Reshaping a nanobody against a GrpB family protein, one edit at a time

The target is a GrpB family protein from Halieaceae, and the binder is a nanobody; residues in each are numbered sequentially along the chain shown.

Target sequence: MIELYKIEDIQLQIDSTAEQLIARCTALLPDASIHHIGSSSIPGALTKGDVDILVVAEHNRYADARRSLDEVFSHNPDMAPEEGFTSYSGCHHGCDYGVQLVAQDDSKCGFLAFRQALVANSALLQEYNAIKRSAQSGSMEDYRAAKAAFVERILSQVTAWHGARAQPNDG

Starting nanobody, the first parent sequence: QVQLVESGGGLVQAGGSLRLSCAASGSTSNIIEMGWYRQAPGKQRELVAAIFFGISTDYADSVKGRFTLSRDNAKNTVYLQMNSLKPEDTAVYYCNVAKAGSYWGQGTQVTVSS

Backbone model:
């Protein structure tokens, strides 16, 4: 299986891309909270090598943030914008990337809690990697259901411990 | 626990467009992934497009550049905009929600005539 070796082999490209995107977003939006997210942000996680950056703007700053990012990044043609969310995509020296602008307290911030849990707990990371490996020999339906159940369990545990704002009413 | 209401299917000529909608109701908190599968006659059901955490999309290679997912968080609804339709896109399209378990809509027929 080459997926583990791919993480090791592509780490410099991931780091360079994430570093550059974070620096660009920080310069444009000094008041926004900016995060490398997704599997490429988790040491030891199986990844396809793409980079996702989450940009969290306060509700009253979201429109200005979008205007600033629109001048620098191209909208992701595969994801239509919605209220409080805009997706951008591109490629940096062969590394595909996404920049995801969200309004503060959006449910998409659950990705941050999920990342933190995997970084903090290697047993959870191993379980997640095992689920991802199963995609090569199982149905895509089963893989996606297992991944979603795992994520839901992790987020429920975090929610229970912190009395959380990630409560199921995030409409 | 989750009810899915699909709409937007129909008959269309090759090169045309359709927009599918899937609205989730019931226990809709903690939806991790929503998306679309399709099943053509005599074929296995296949993933068309899915969205993870409302931000990370995955598309079948055969639809990339032609189909676009979007989501309305306020309504727990995903949309599939299908452009440049081909006869090989003819199938029943099923909405899917993945959380603790897997929930399916009843399907909507898309027929693309040459």

Every structure and every outcome below was computed, not measured: each reported effect rests on how a structure prediction model rated the interface.

Step 1. The edit I55G, in CDR2, scored far below the parent sequence, which stayed unchanged. In the parent, the binder's Ile55 lay against the target's Phe85, Gln100 and Lys108. Glycine has no side chain with which to fill that place, and the model no longer settled on a clear placement for the nanobody. The likely reason is the loss of the apolar side chain.

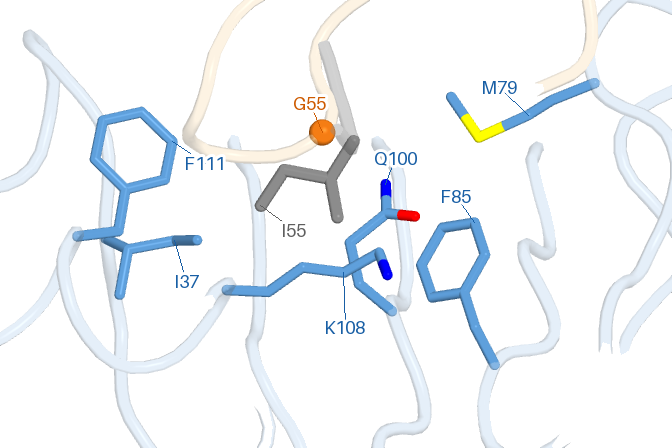
Close-up of I55G laid onto the earlier pose, with the old side chain in gray, the new residue in orange and target residues including Phe85, Gln100 and Lys108 in blue. In every panel, a dashed line is a polar contact in that particular model; the discussion ignores those that don't recur across predictions.

Step 2. The edit I55R, at the same CDR2 position, strongly underperformed the parent sequence in silico and was not carried forward. Arginine is long and positively charged, where Ile55 had been compact and apolar against Phe85, Gln100 and Lys108. The predicted placement became uncertain again. A plausible reason is that a positive charge is poorly suited to a site shared with the target's Lys108.

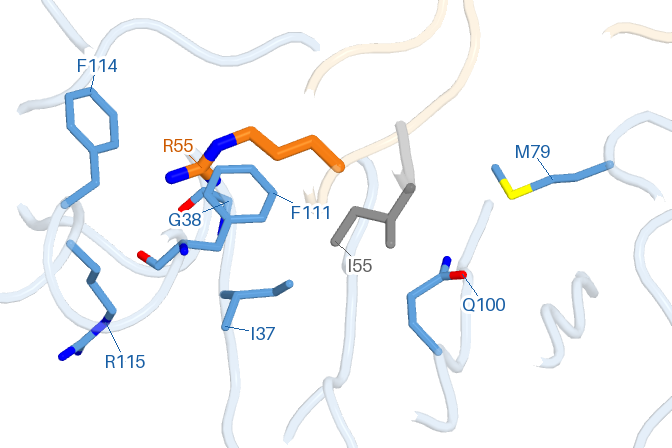
Close-up of I55R laid onto the earlier pose, with the target's Ile37, Gln100, Phe111 and Arg115 among the residues drawn.

Step 3. With the edit S29Y, in CDR1, computed binding went down by a large margin, so the parent sequence was kept. The binder's Ser29 had made no lasting contact with the target, and tyrosine put a much larger aromatic side chain in its place. No dependable placement emerged for the variant. Since Ser29 had no contact to lose, the contacts do not explain the size of the drop.

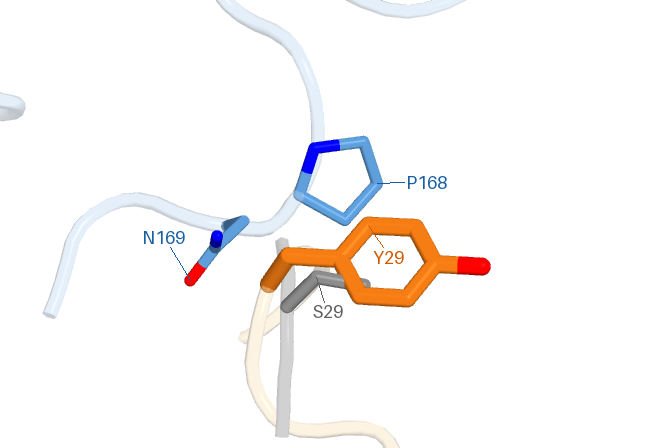
Close-up of S29Y laid onto the earlier pose, with the target's Pro168 and Asn169.

Step 4. The edit D58Y, in CDR2, is expected to reduce affinity greatly, and the parent sequence was retained. The binder's Asp58 had packed against the target's Arg144 and formed a salt bridge with it. Tyrosine can offer an aromatic ring but not the negative charge, and the model lost its firm placement of the nanobody. Loss of the charge pairing with Arg144 is the probable cause.

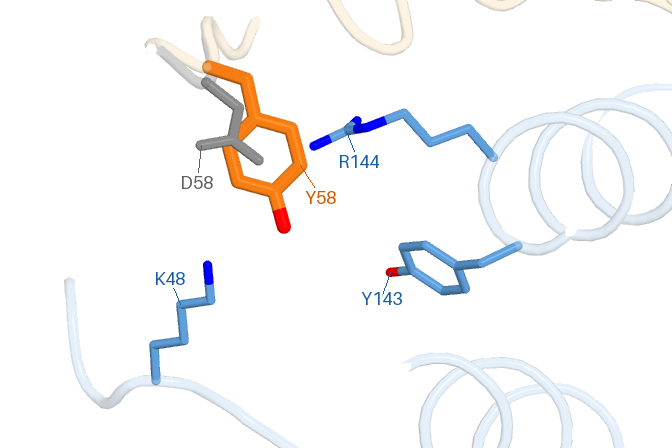
Close-up of D58Y laid onto the earlier pose, with the target's Lys48, Tyr143 and Arg144.

Step 5. The edit F52K, also in CDR2, scored far below the parent sequence and was dropped. The binder's Phe52 had rested on the target's Phe111, Lys147 and Val151. Lysine swapped that aromatic side chain for a positively charged one, and the interface could not be placed with any certainty. The result probably reflects a positive charge arriving beside Lys147 where an apolar ring had been.

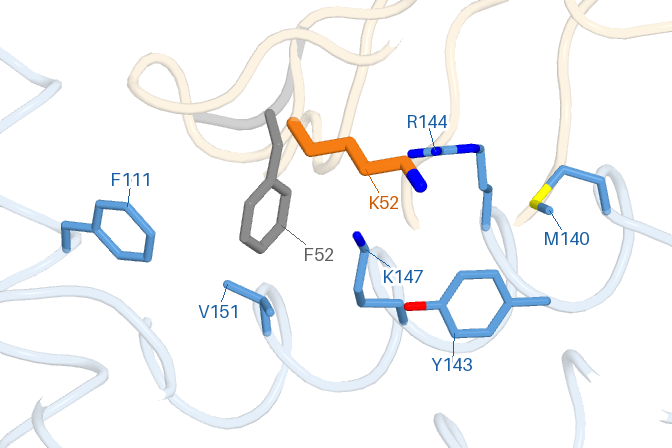
Close-up of F52K laid onto the earlier pose, with the target's Phe111, Arg144, Lys147 and Val151 among the residues drawn.

Step 6. The edit N30Y, in CDR1, underperformed the parent sequence in silico, a plain loss, and was set aside. The binder's Asn30 had made only slight contact with the target's Glu152. With tyrosine there, the predicted placement was too uncertain to read contacts from. The contacts therefore give no clear reason for the loss.

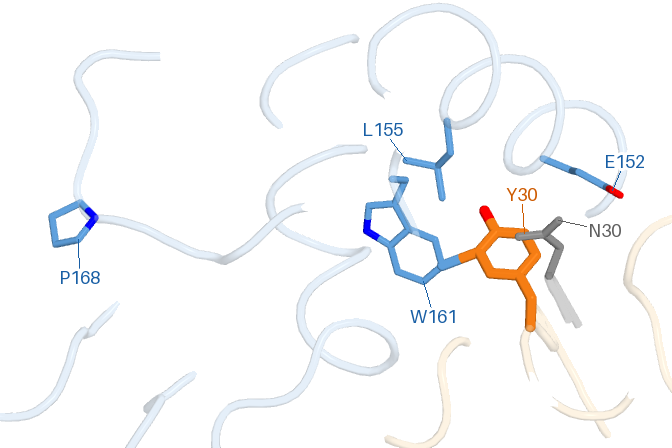
Close-up of N30Y, with the target's Glu152, Leu155, Trp161 and Pro168.

Step 7. The edit G54I, in CDR2, left computed binding about level with the parent sequence, which was kept as it was. Gly54 had only grazed the target's Met79, Glu82, Phe85 and Lys108, whereas Ile54 packed firmly against Phe85. Nearby, the binder's Ile55 gained contacts with Ile37 and Asp52. In exchange, Leu47 lost Met140, Phe52 lost Phe111 and Phe53 lost Phe114. These gains and losses may simply have offset one another.

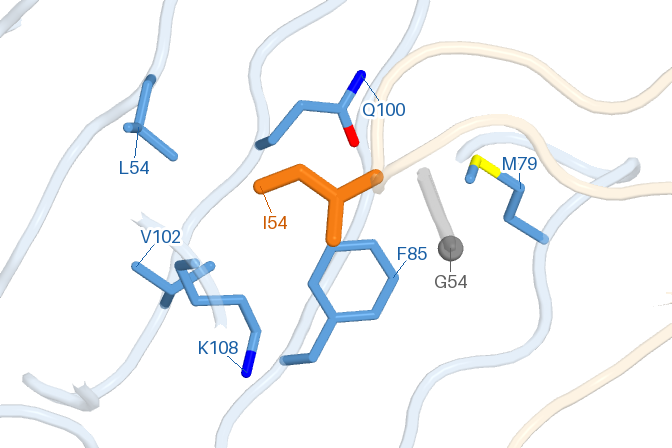
Close-up of G54I, with the target's Met79, Phe85, Gln100 and Lys108 among the residues drawn.

Step 8. The edit N30R, in CDR1, scored above the parent sequence, a plain gain, and was carried forward. Where Asn30 had touched Glu152 only lightly, Arg30 formed a salt bridge with it and also packed against the target's Trp161. The binder's Glu33 gave up its salt bridge with Lys147 but kept the one with Arg144. The new pairing of opposite charges with Glu152 is the likeliest source of the gain. The parent sequence now held Arg30.

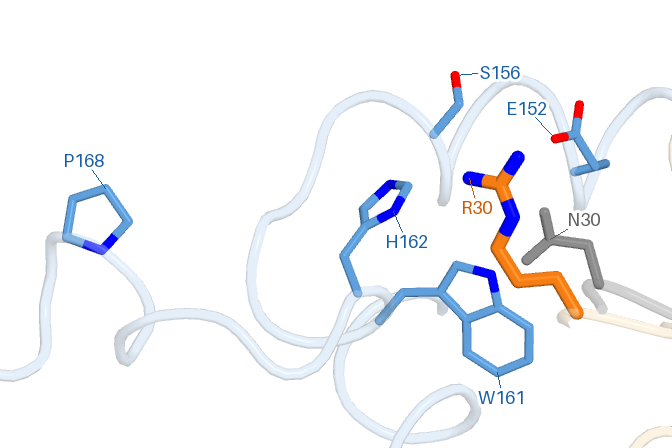
Close-up of N30R, with the target's Glu152, Ser156, Trp161 and His162 among the residues drawn.

Step 9. The edit A50F, at the start of CDR2, is expected to reduce affinity severely, and the parent sequence with Arg30 stood. The binder's Ala50 had made only light contact with the target's Arg144. Phenylalanine is far bulkier, and the model found no settled placement for the variant. Size is the probable problem, with too little room for a large ring at this position.

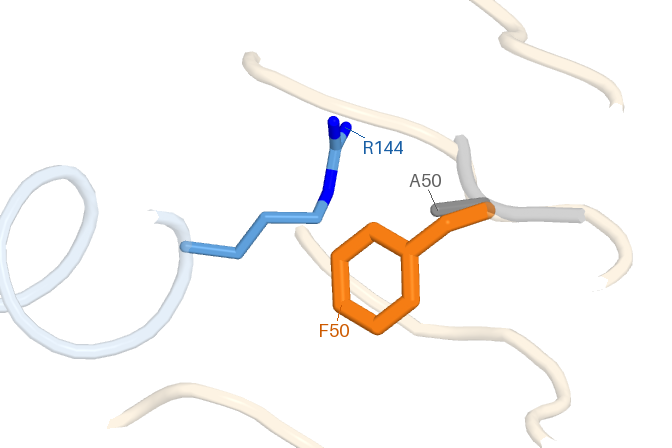
Close-up of A50F laid onto the earlier pose, with the target's Arg144.

Step 10. The edit T57L, in CDR2, neither outperformed nor underperformed the parent sequence appreciably, and it was not adopted. Thr57 had packed on the target's Met79; Leu57 kept that contact and added one with Asp78. An apolar side chain probably gains little from touching a charged residue, which may be why the extra contact brought no clear benefit.

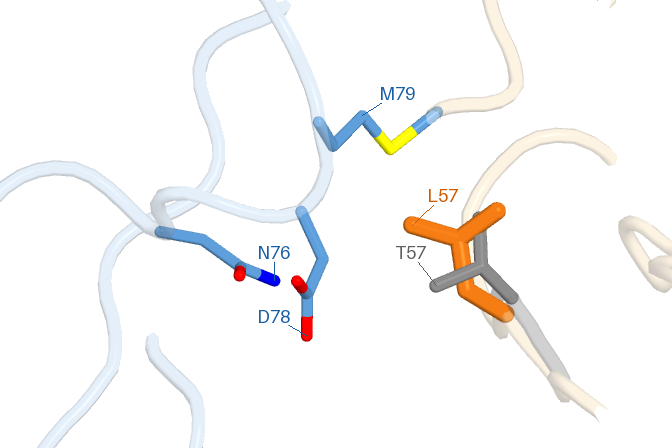
Close-up of T57L, with the target's Asn76, Asp78 and Met79.

Step 11. The edit S56L, in CDR2, outperformed the parent sequence in silico by a wide margin and was carried forward. Ser56 had made no lasting contact, but Leu56 packed against the target's Ile37, Asp52 and Phe111. Elsewhere, the backbone of the binder's Gly65 hydrogen-bonded to Asp78, while the side chain of Thr68 hydrogen-bonded to the backbone of Pro77 and packed on Asp78. Leu47 lost Met140, and Ile55 lost Gln100 and Phe111. The gain plausibly came in part from the apolar contacts with Ile37 and Phe111. The parent sequence now held Arg30 and Leu56.

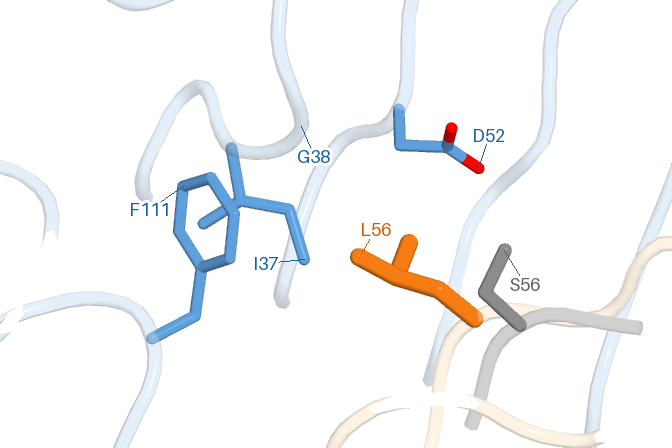
Close-up of S56L, with the target's Ile37, Gly38, Asp52 and Phe111.

Step 12. With the edit L56N, at that same CDR2 position, computed binding went down plainly, so Leu56 stayed. Asn56 made a hydrogen bond to the target's Asp52 but gave up the packing on Ile37 and Phe111. The hydrogen bonds from Gly65 and Thr68 disappeared as well, as did the packing of Thr68 on Asp78. Leu47 regained Met140 and Ile55 regained Gln100, while the binder's Arg71 came near Lys108, a like charge. One polar bond seems not to have made up for the lost apolar contact.

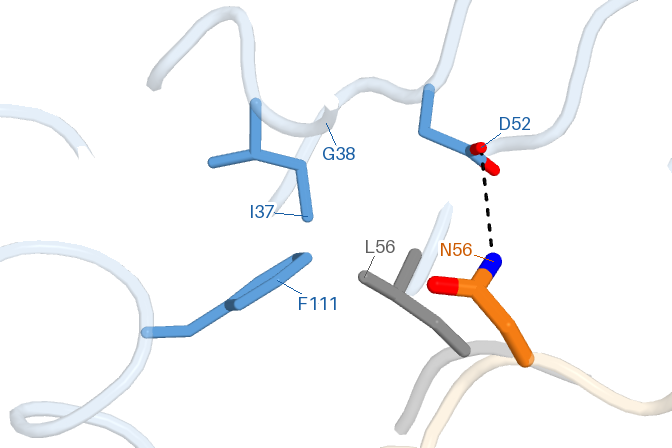
Close-up of L56N, with the target's Ile37, Gly38, Asp52 and Phe111.

Step 13. The edit E33Q, in CDR1, scored far below the parent sequence, which was left unchanged. Glu33 had formed a salt bridge with the target's Arg144; Gln33, similar in size but neutral, made only faint contact with it. The whole nanobody shifted on the target. Arg30 packed on Trp161 and the backbone of Arg71 hydrogen-bonded to Glu82, but Asp58 lost its salt bridge with Lys48. Loss of the negative charge at position 33 is the likely root of the drop.

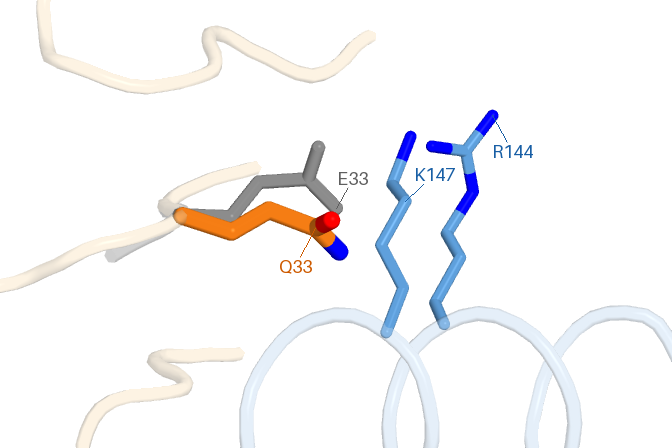
Close-up of E33Q, with the target's Arg144 and Lys147.

Step 14. The edit A98K, in CDR3, is expected to reduce affinity greatly, and the parent sequence was kept. The binder's Ala98 had lightly touched the target's Ala148. Lysine placed a long, charged side chain where a small apolar one had been, and the predicted placement lost its certainty. Such a side chain probably sits poorly beside Ala148.

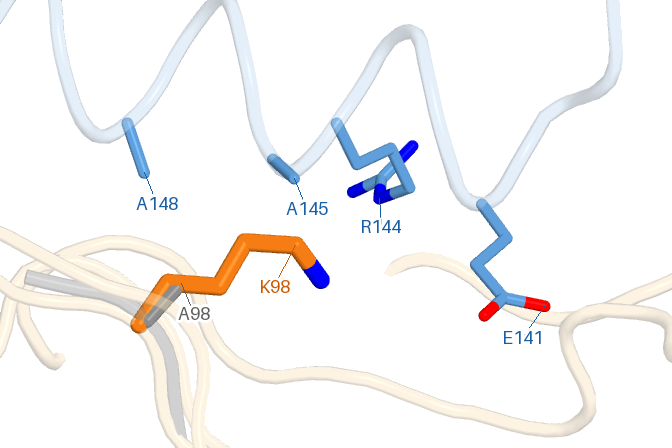
Close-up of A98K laid onto the earlier pose, with the target's Glu141, Arg144, Ala145 and Ala148.

Step 15. The edit F53M, in CDR2, scored above the parent sequence, a plain gain, and was carried forward. Phe53 had packed on the target's Gly110, Phe111, Phe114, Val151 and Leu155; Met53 kept only Gly110, Phe111 and Val151. Around it, Arg30 gained packing on Glu152, and Ile55 gained contacts with Gln100 and Val102. Leu56 lost Ile37, and the binder's Leu69 lost Met79. The contacts at position 53 alone do not explain the gain, though the better-packed Ile55 may have contributed.

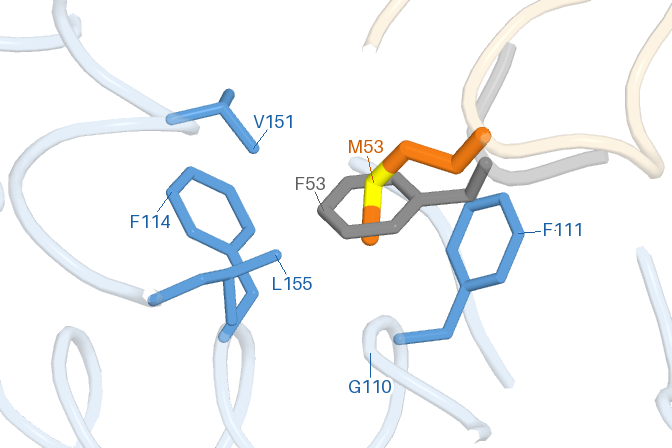
Close-up of F53M, with the target's Gly110, Phe111, Phe114, Val151 and Leu155.

The best design overall was the product of step 15. It combines N30R, S56L and F53M, and it scored far above the starting nanobody.

Final nanobody: QVQLVESGGGLVQAGGSLRLSCAASGSTSRIIEMGWYRQAPGKQRELVAAIFMGILTDYADSVKGRFTLSRDNAKNTVYLQMNSLKPEDTAVYYCNVAKAGSYWGQGTQVTVSS

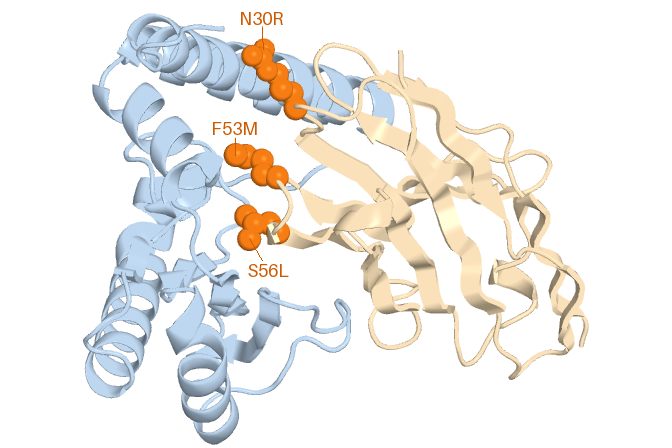
The whole final complex, with the target in pale blue, the nanobody in pale orange, and the side chains that differ from the start as orange spheres.

What the predictions favor for this target is a binder that matches an apolar patch and the charged residues around it. The patch includes Phe85, Val102, Phe111 and Val151. Toward it, position 55 favored isoleucine over glycine or arginine, position 52 favored phenylalanine over lysine, and position 56 favored leucine over serine or asparagine. At position 53 methionine was preferred to phenylalanine, so more contact was not always better.

Charge needs to be matched residue by residue. Arg144 calls for acidic partners: Glu33 and Asp58 both filled that role, and neither tested replacement kept it. Glu152 suits a positive side chain, as Arg30 showed where asparagine and tyrosine did less well. In the final model, Arg45 pairs with Glu141 and Arg71 with Glu82, but neither was varied, so their importance is untested.

The predictions advise against positive charge at positions 52, 55 and 98, and against bulk at position 50. Tyrosine at position 29 is also best avoided, although the contacts do not say why. Positions 54 and 57 tolerated a larger apolar side chain without clear benefit. Each edit was judged only in the parent sequence of its step, so these preferences may change in another background, and whether any of these designs binds remains unknown.